The target was a PadR N-terminal domain-containing transcription regulator from unclassified Acidobacteriota.

Target sequence: MRSLPVTEPVLLILLSLAEQPRHGYSILKDVQEMSDGQVTLSTGTLYGALRRLLQDGWIDRFEESRASRGRQAYRLTPAGRRNLQLEVTRLTHLTRLAGLRLARVNPDLVGVNREGEA

Starting nanobody, numbered sequentially along the chain: QVQLQESGGGLVQAGGSLRLSCTASGRTSSIFAMGWFRQAPGKEREFVATVLWDGDYTDYADSVKGRFTISRDNAKNTVYLQMNSLKPEDTAVYYCAAARGEDFWDAEYYDYWGQGTQVTVSS

The predicted pose of the binder on its target:
């Protein structure tokens, strides 16, 4: 159960990790690519978010077994996957609501009745 | 492969300031993050501060936030710890450390350590 909505940077980080485990540099690149350049994370924003996600148990470390001093990746936990799915559901509902609101026209403001609006 | 040398420790009165320096040599291109840890007599080693070697992320222990500032000078391969408003409970051996990877919030994953420098804060 999730108590608060995630911010857009956190959502994009979680989506990046939903595809595969990634180290921080790979997350930065993927977020920029997936958002068509509209979101570019600073390292401060990225590692601040990753620290919080680790503390909340939504992600954990994924490491190669060799020497344990190599590069380490982050991955979603089962709790992280559940919370991501909840956020996707919330956004799906919000997108439907936005579409309904944008389709409405107040007849008094435009002086013309629109067919098709209930 | 990386050697770390601390300097700047010493004796200071409560309320005073000290600036620690830590210079890295060797294969410094492998450094991902540098940090400061401290160990008081009879206590476990504790995290103080960390900074990414390339980027703008820093982090601090709650006990030092607002009083200590970590910074770096990559041209000199040096990290600094500015310690203001010092308290007797800040008395410890301060260790500089360097990590090669992403797990820089945990002392276990710091690969290289300095010999430590004593900081003593008198009342």

Every structure and binding outcome here came from computational prediction, and none was measured.

The first trial was G55L, in the binder's CDR2, and predicted binding was far weaker. Gly55 had only grazed the target's Thr43, yet with leucine there the nanobody could not be placed reliably. So faint a contact hardly explains the loss. The loop may have needed a backbone shape that glycine allows, or lacked room for a side chain. The starting design remained the template, the best design so far.

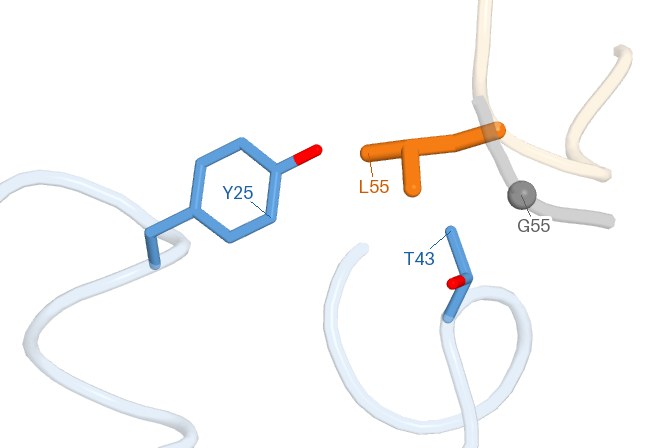
G55L near target Tyr25 and Thr43, with the old residue in gray, the new one in orange and the target's residues in blue. These views use one predicted model apiece and draw its polar contacts as dashes; the description keeps to bonds found in a majority of the models.

Next came Y57F, also in CDR2, and predicted affinity fell. Tyr57 had rested against the target's helical residues Gly44, Tyr47 and Gly48, where the glycines leave room for a flat ring. Phenylalanine kept the ring, but the binding mode became uncertain. The hydroxyl apparently mattered, although it had made no hydrogen bond to the target that would explain why.

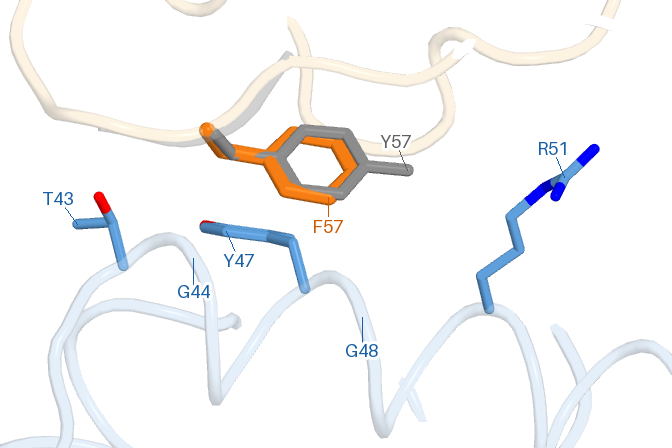
Y57F beside target Gly44, Tyr47 and Gly48.

With D103T, in CDR3, the modelled interface improved. Asp103 had lain against the target's Arg61 and formed a salt bridge with it. Threonine gave up the charge but still touched Arg61, and it added packing and a backbone hydrogen bond with target Tyr74. Meanwhile the binder's Asp106 took over the salt bridge, and its Tyr109 settled against Arg61. A neutral residue seemed to fit these strand residues better while a neighbor supplied the charge. This design became the template.

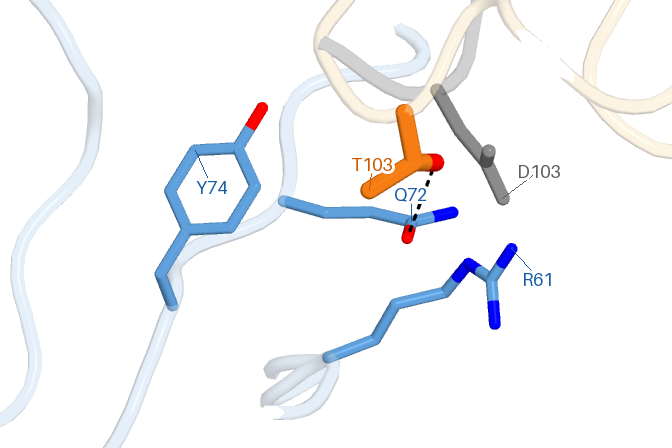
D103T with target Arg61, Gln72 and Tyr74.

One position back, E102M ranked far lower. Glu102 had hydrogen-bonded to the target's Gly24 backbone, Tyr47 and Tyr74, while lying against both tyrosines and Gln72. Methionine has a similar reach but no carboxylate to accept those bonds, which probably explains why no convincing complex emerged.

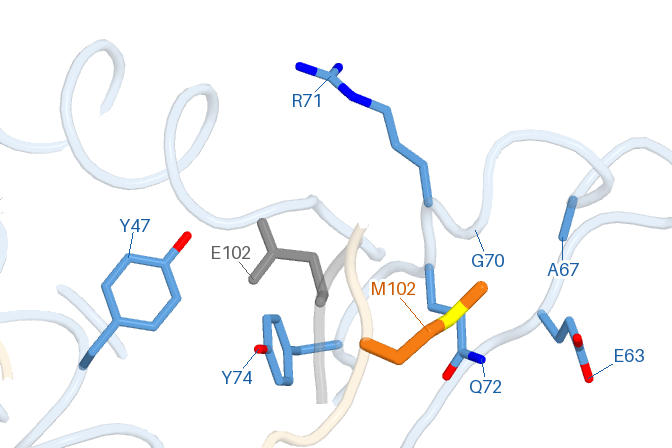
E102M laid onto the template's pose, among target residues including Tyr47, Gln72 and Tyr74.

The CDR3 substitution W105N was expected to give a much weaker binder. Tryptophan had spread across the target's Tyr47, Arg51, Leu54 and Tyr74, spanning helix and strand. With asparagine, the nanobody's placement was in doubt. A small polar amide presumably could not replace that broad, mostly nonpolar face.

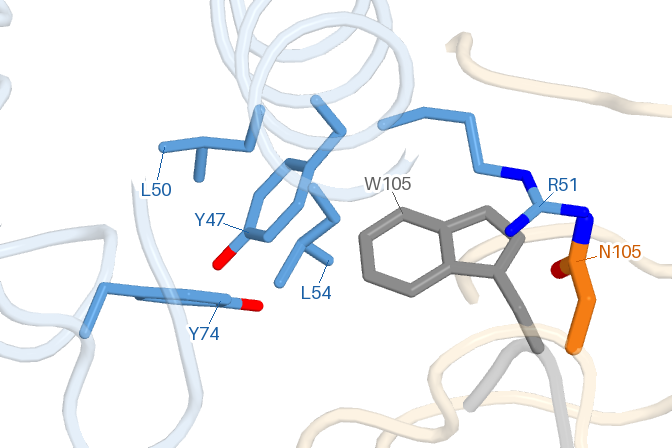
W105N overlaid on the template's pose, with target Tyr47, Leu50, Arg51, Leu54 and Tyr74.

Over in CDR1, F32V made predicted affinity fall sharply. Phe32 had leaned on two target rings, Tyr25 and Tyr47, and the valine variant had no dependable binding mode. Valine is also hydrophobic, so the reach and flat shape of the ring were the likely requirements.

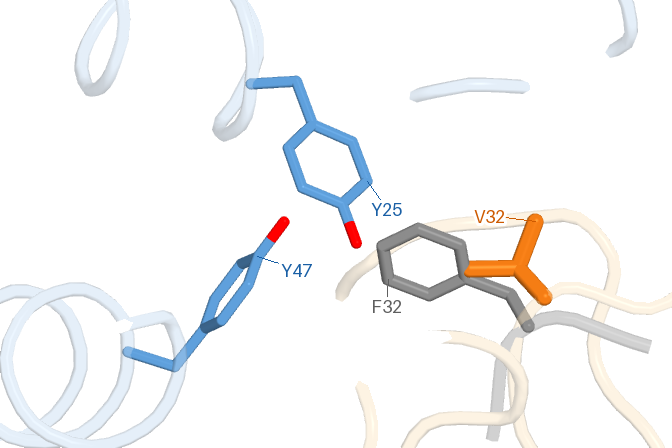
F32V facing target Tyr25 and Tyr47.

Back in CDR3, R100K ranked lower than the template. Arg100 had just brushed the target's Arg69 and Gly70, and lysine made no consistent contact at all. Both side chains are positive, so keeping the charge was not enough, but such marginal contacts left the cause unclear.

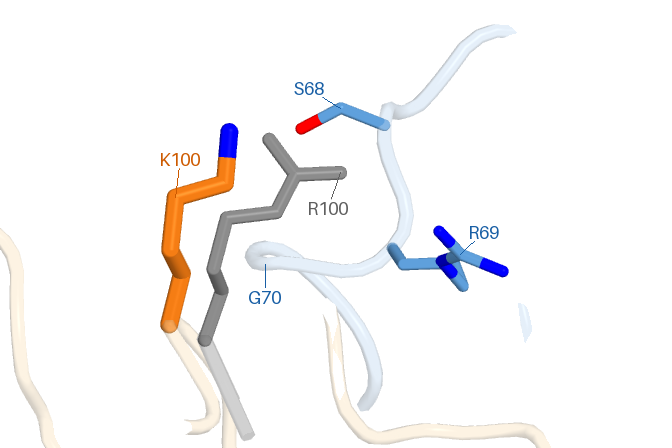
R100K near target Ser68, Arg69 and Gly70.

With F104S, further along that loop, the modelled interface deteriorated badly. Phe104 had pressed against target Tyr47, whereas serine only skimmed target Arg61. The binder's Thr103 picked up contact with Tyr47, but its Phe32 lost that ring, and its Asp56 lost hydrogen bonds to target Thr43. The effects thus reached all three CDRs, suggesting that Phe104 had helped seat the whole binding surface.

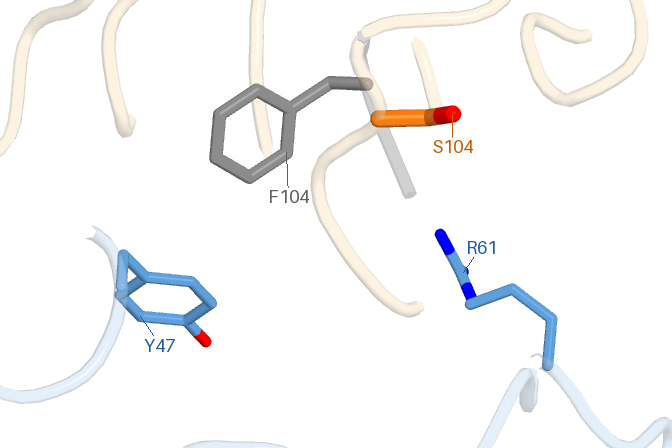
F104S with target Tyr47 and Arg61.

The next trial was E102D, and predicted binding was far weaker. Aspartate kept the hydrogen bonds to the target's Gly24 backbone and Tyr47, and still lay against Tyr47. However, it no longer packed with Gln72 or Tyr74, and its bond to Tyr74 became a backbone one. The binder's Thr103 also lost its packing with Tyr74, and its Asp54 lost a backbone hydrogen bond to target Tyr25. Together with the methionine result, this suggested that the site needed both the carboxylate and the full length of glutamate.

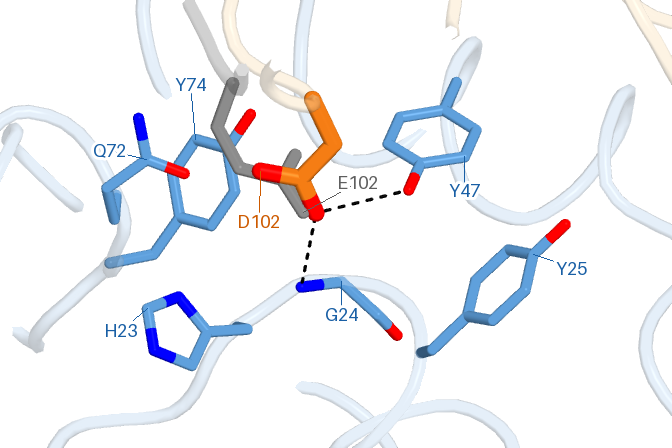
E102D among target Gly24, Tyr25, Tyr47, Gln72 and Tyr74.

In CDR2, L52I was expected to yield a weaker binder. Isoleucine touched the target's Thr43 and Tyr47, just as leucine had. The difference appeared in CDR3, where Glu102 lost its packing with target Gln72 and its hydrogen bond to Tyr74. Moving the side chain's branch closer to the backbone may have shifted how the nanobody sat.

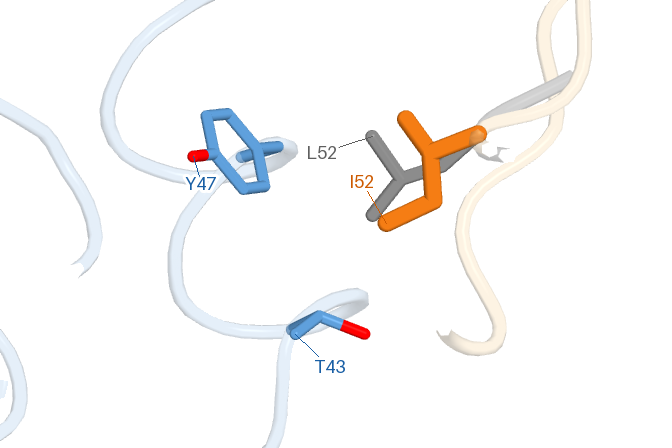
L52I against target Thr43 and Tyr47.

Predicted affinity fell steeply with F104W. Phenylalanine had fitted against target Tyr47, but tryptophan left the complex without a well-defined arrangement. Since serine had also fared badly, the position appeared to need a ring of a particular size, with little room for a larger one.

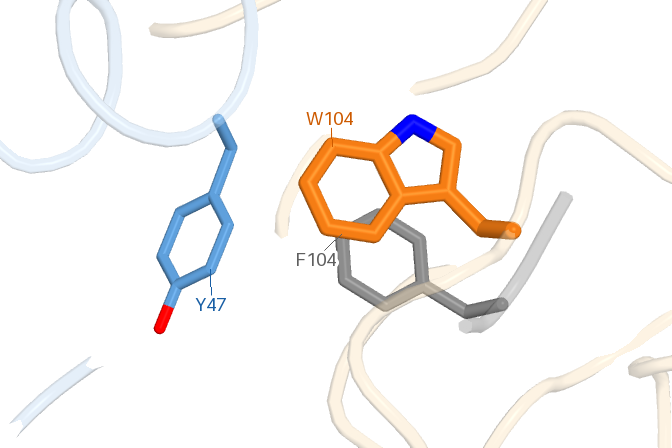
F104W next to target Tyr47.

Then came Y109D, in CDR3, which ranked lower. Tyr109 had covered the target's Arg61 and Gln72, and aspartate traded that packing for a salt bridge to Arg61. The binder's Glu102 lost contact with Gln72 and exchanged its hydrogen bond to target Tyr74 for a backbone one, while binder Asp54 lost its backbone bond to target Tyr25. The new charge pair apparently did not make up for these losses, perhaps because exposed salt bridges compete with water.

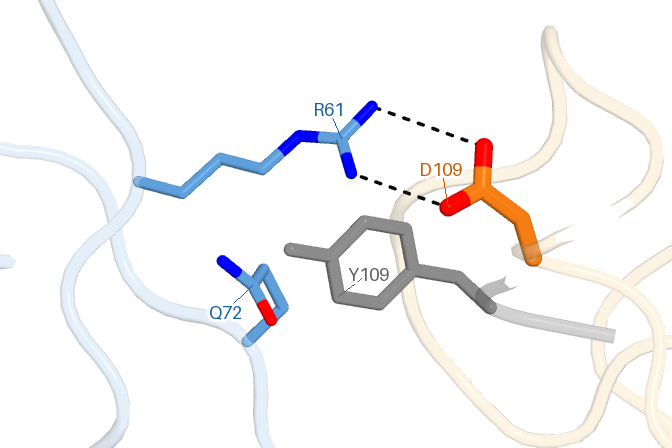
Y109D with target Arg61 and Gln72.

For R100T, predicted binding was weaker. Arginine's glancing contact with target Arg69 and Gly70 disappeared, and threonine found no lasting partner. Removing a positive charge near a target arginine might have seemed helpful, but neither lysine nor threonine matched the original. Arg100 may have supported the shape of CDR3, though the target contacts could not establish that.

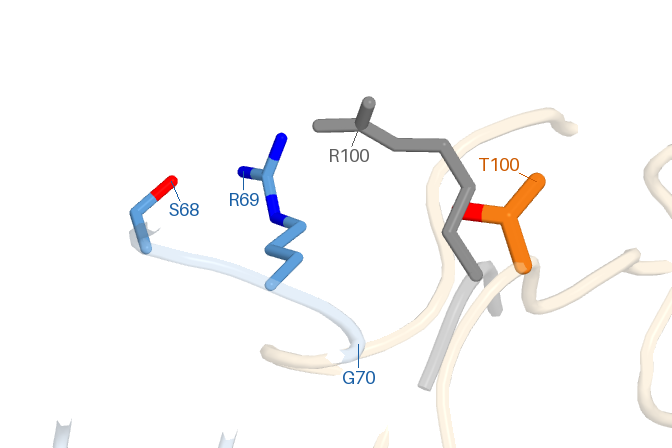
R100T alongside target Ser68, Arg69 and Gly70.

With T103L, predicted affinity rose. Leucine kept threonine's packing with the target's Arg61 and Tyr74 and the backbone hydrogen bond to Tyr74, and it also reached Leu54 and Gln72. The gain came even though the binder's Asp106 lost its salt bridge to Arg61. The progression from aspartate to threonine to leucine suggested that nonpolar contact mattered more here than charge pairing. This variant became the template.

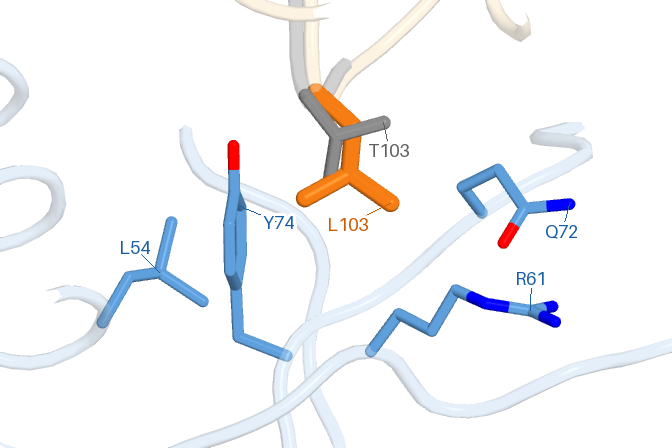
T103L among target Leu54, Arg61, Gln72 and Tyr74.

On that template, Y57V made the modelled interface deteriorate severely. Tyr57 had lain over the target's Gly44 and Tyr47, and with valine no trustworthy placement was found. A short, branched side chain probably could not cover that stretch of helix. Phenylalanine had fallen short earlier too, so both ring and hydroxyl seemed to contribute.

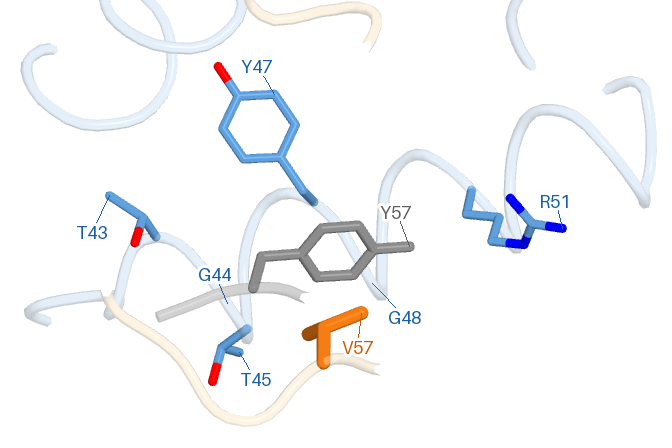
Y57V near target Thr43, Gly44, Tyr47 and Gly48.

The best design overall differed from the start by one substitution, D103L, reached by way of threonine. It ranked far higher than the starting nanobody, although its interface was predicted with only moderate confidence.

Final sequence: QVQLQESGGGLVQAGGSLRLSCTASGRTSSIFAMGWFRQAPGKEREFVATVLWDGDYTDYADSVKGRFTISRDNAKNTVYLQMNSLKPEDTAVYYCAAARGELFWDAEYYDYWGQGTQVTVSS

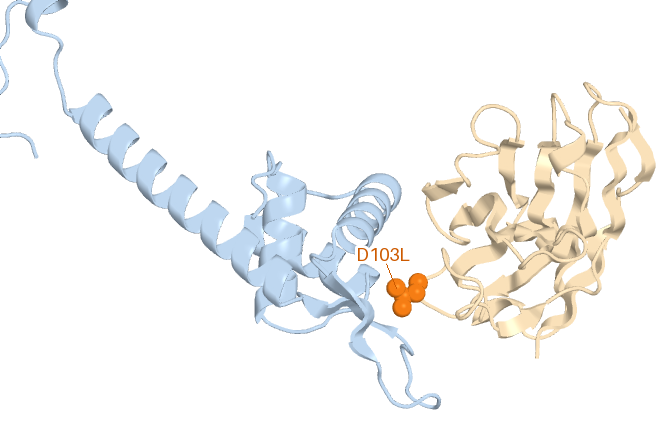
The whole final complex, with the target in pale blue, the binder in pale orange and the substituted side chain, Leu103, as orange spheres.

So what did this target want from a binder? The predictions favored surrounding its Tyr47 with the binder's Phe32, Leu52, Tyr57, Phe104 and Trp105. They favored glutamate at binder position 102, long enough to bond with the target's Gly24 backbone, Tyr47 and Tyr74. At position 103 they preferred a nonpolar side chain, leucine, that reached from target Leu54 to Arg61, Gln72 and Tyr74, and at position 109 they preferred tyrosine to an acid. The binder's Asp56 supplied hydrogen bonds to target Thr43 and Gly44, though it was never varied.

The predictions argued against replacing the aromatic residues with small ones, enlarging Phe104, removing the hydroxyl of Tyr57, or trading packing for a salt bridge to target Arg61. They also favored keeping the binder's Gly55 and Arg100, despite how little either touched the target. Even conservative substitutions, such as aspartate at 102 or isoleucine at 52, weakened predicted binding, so exact length and shape appeared to matter as much as chemical class.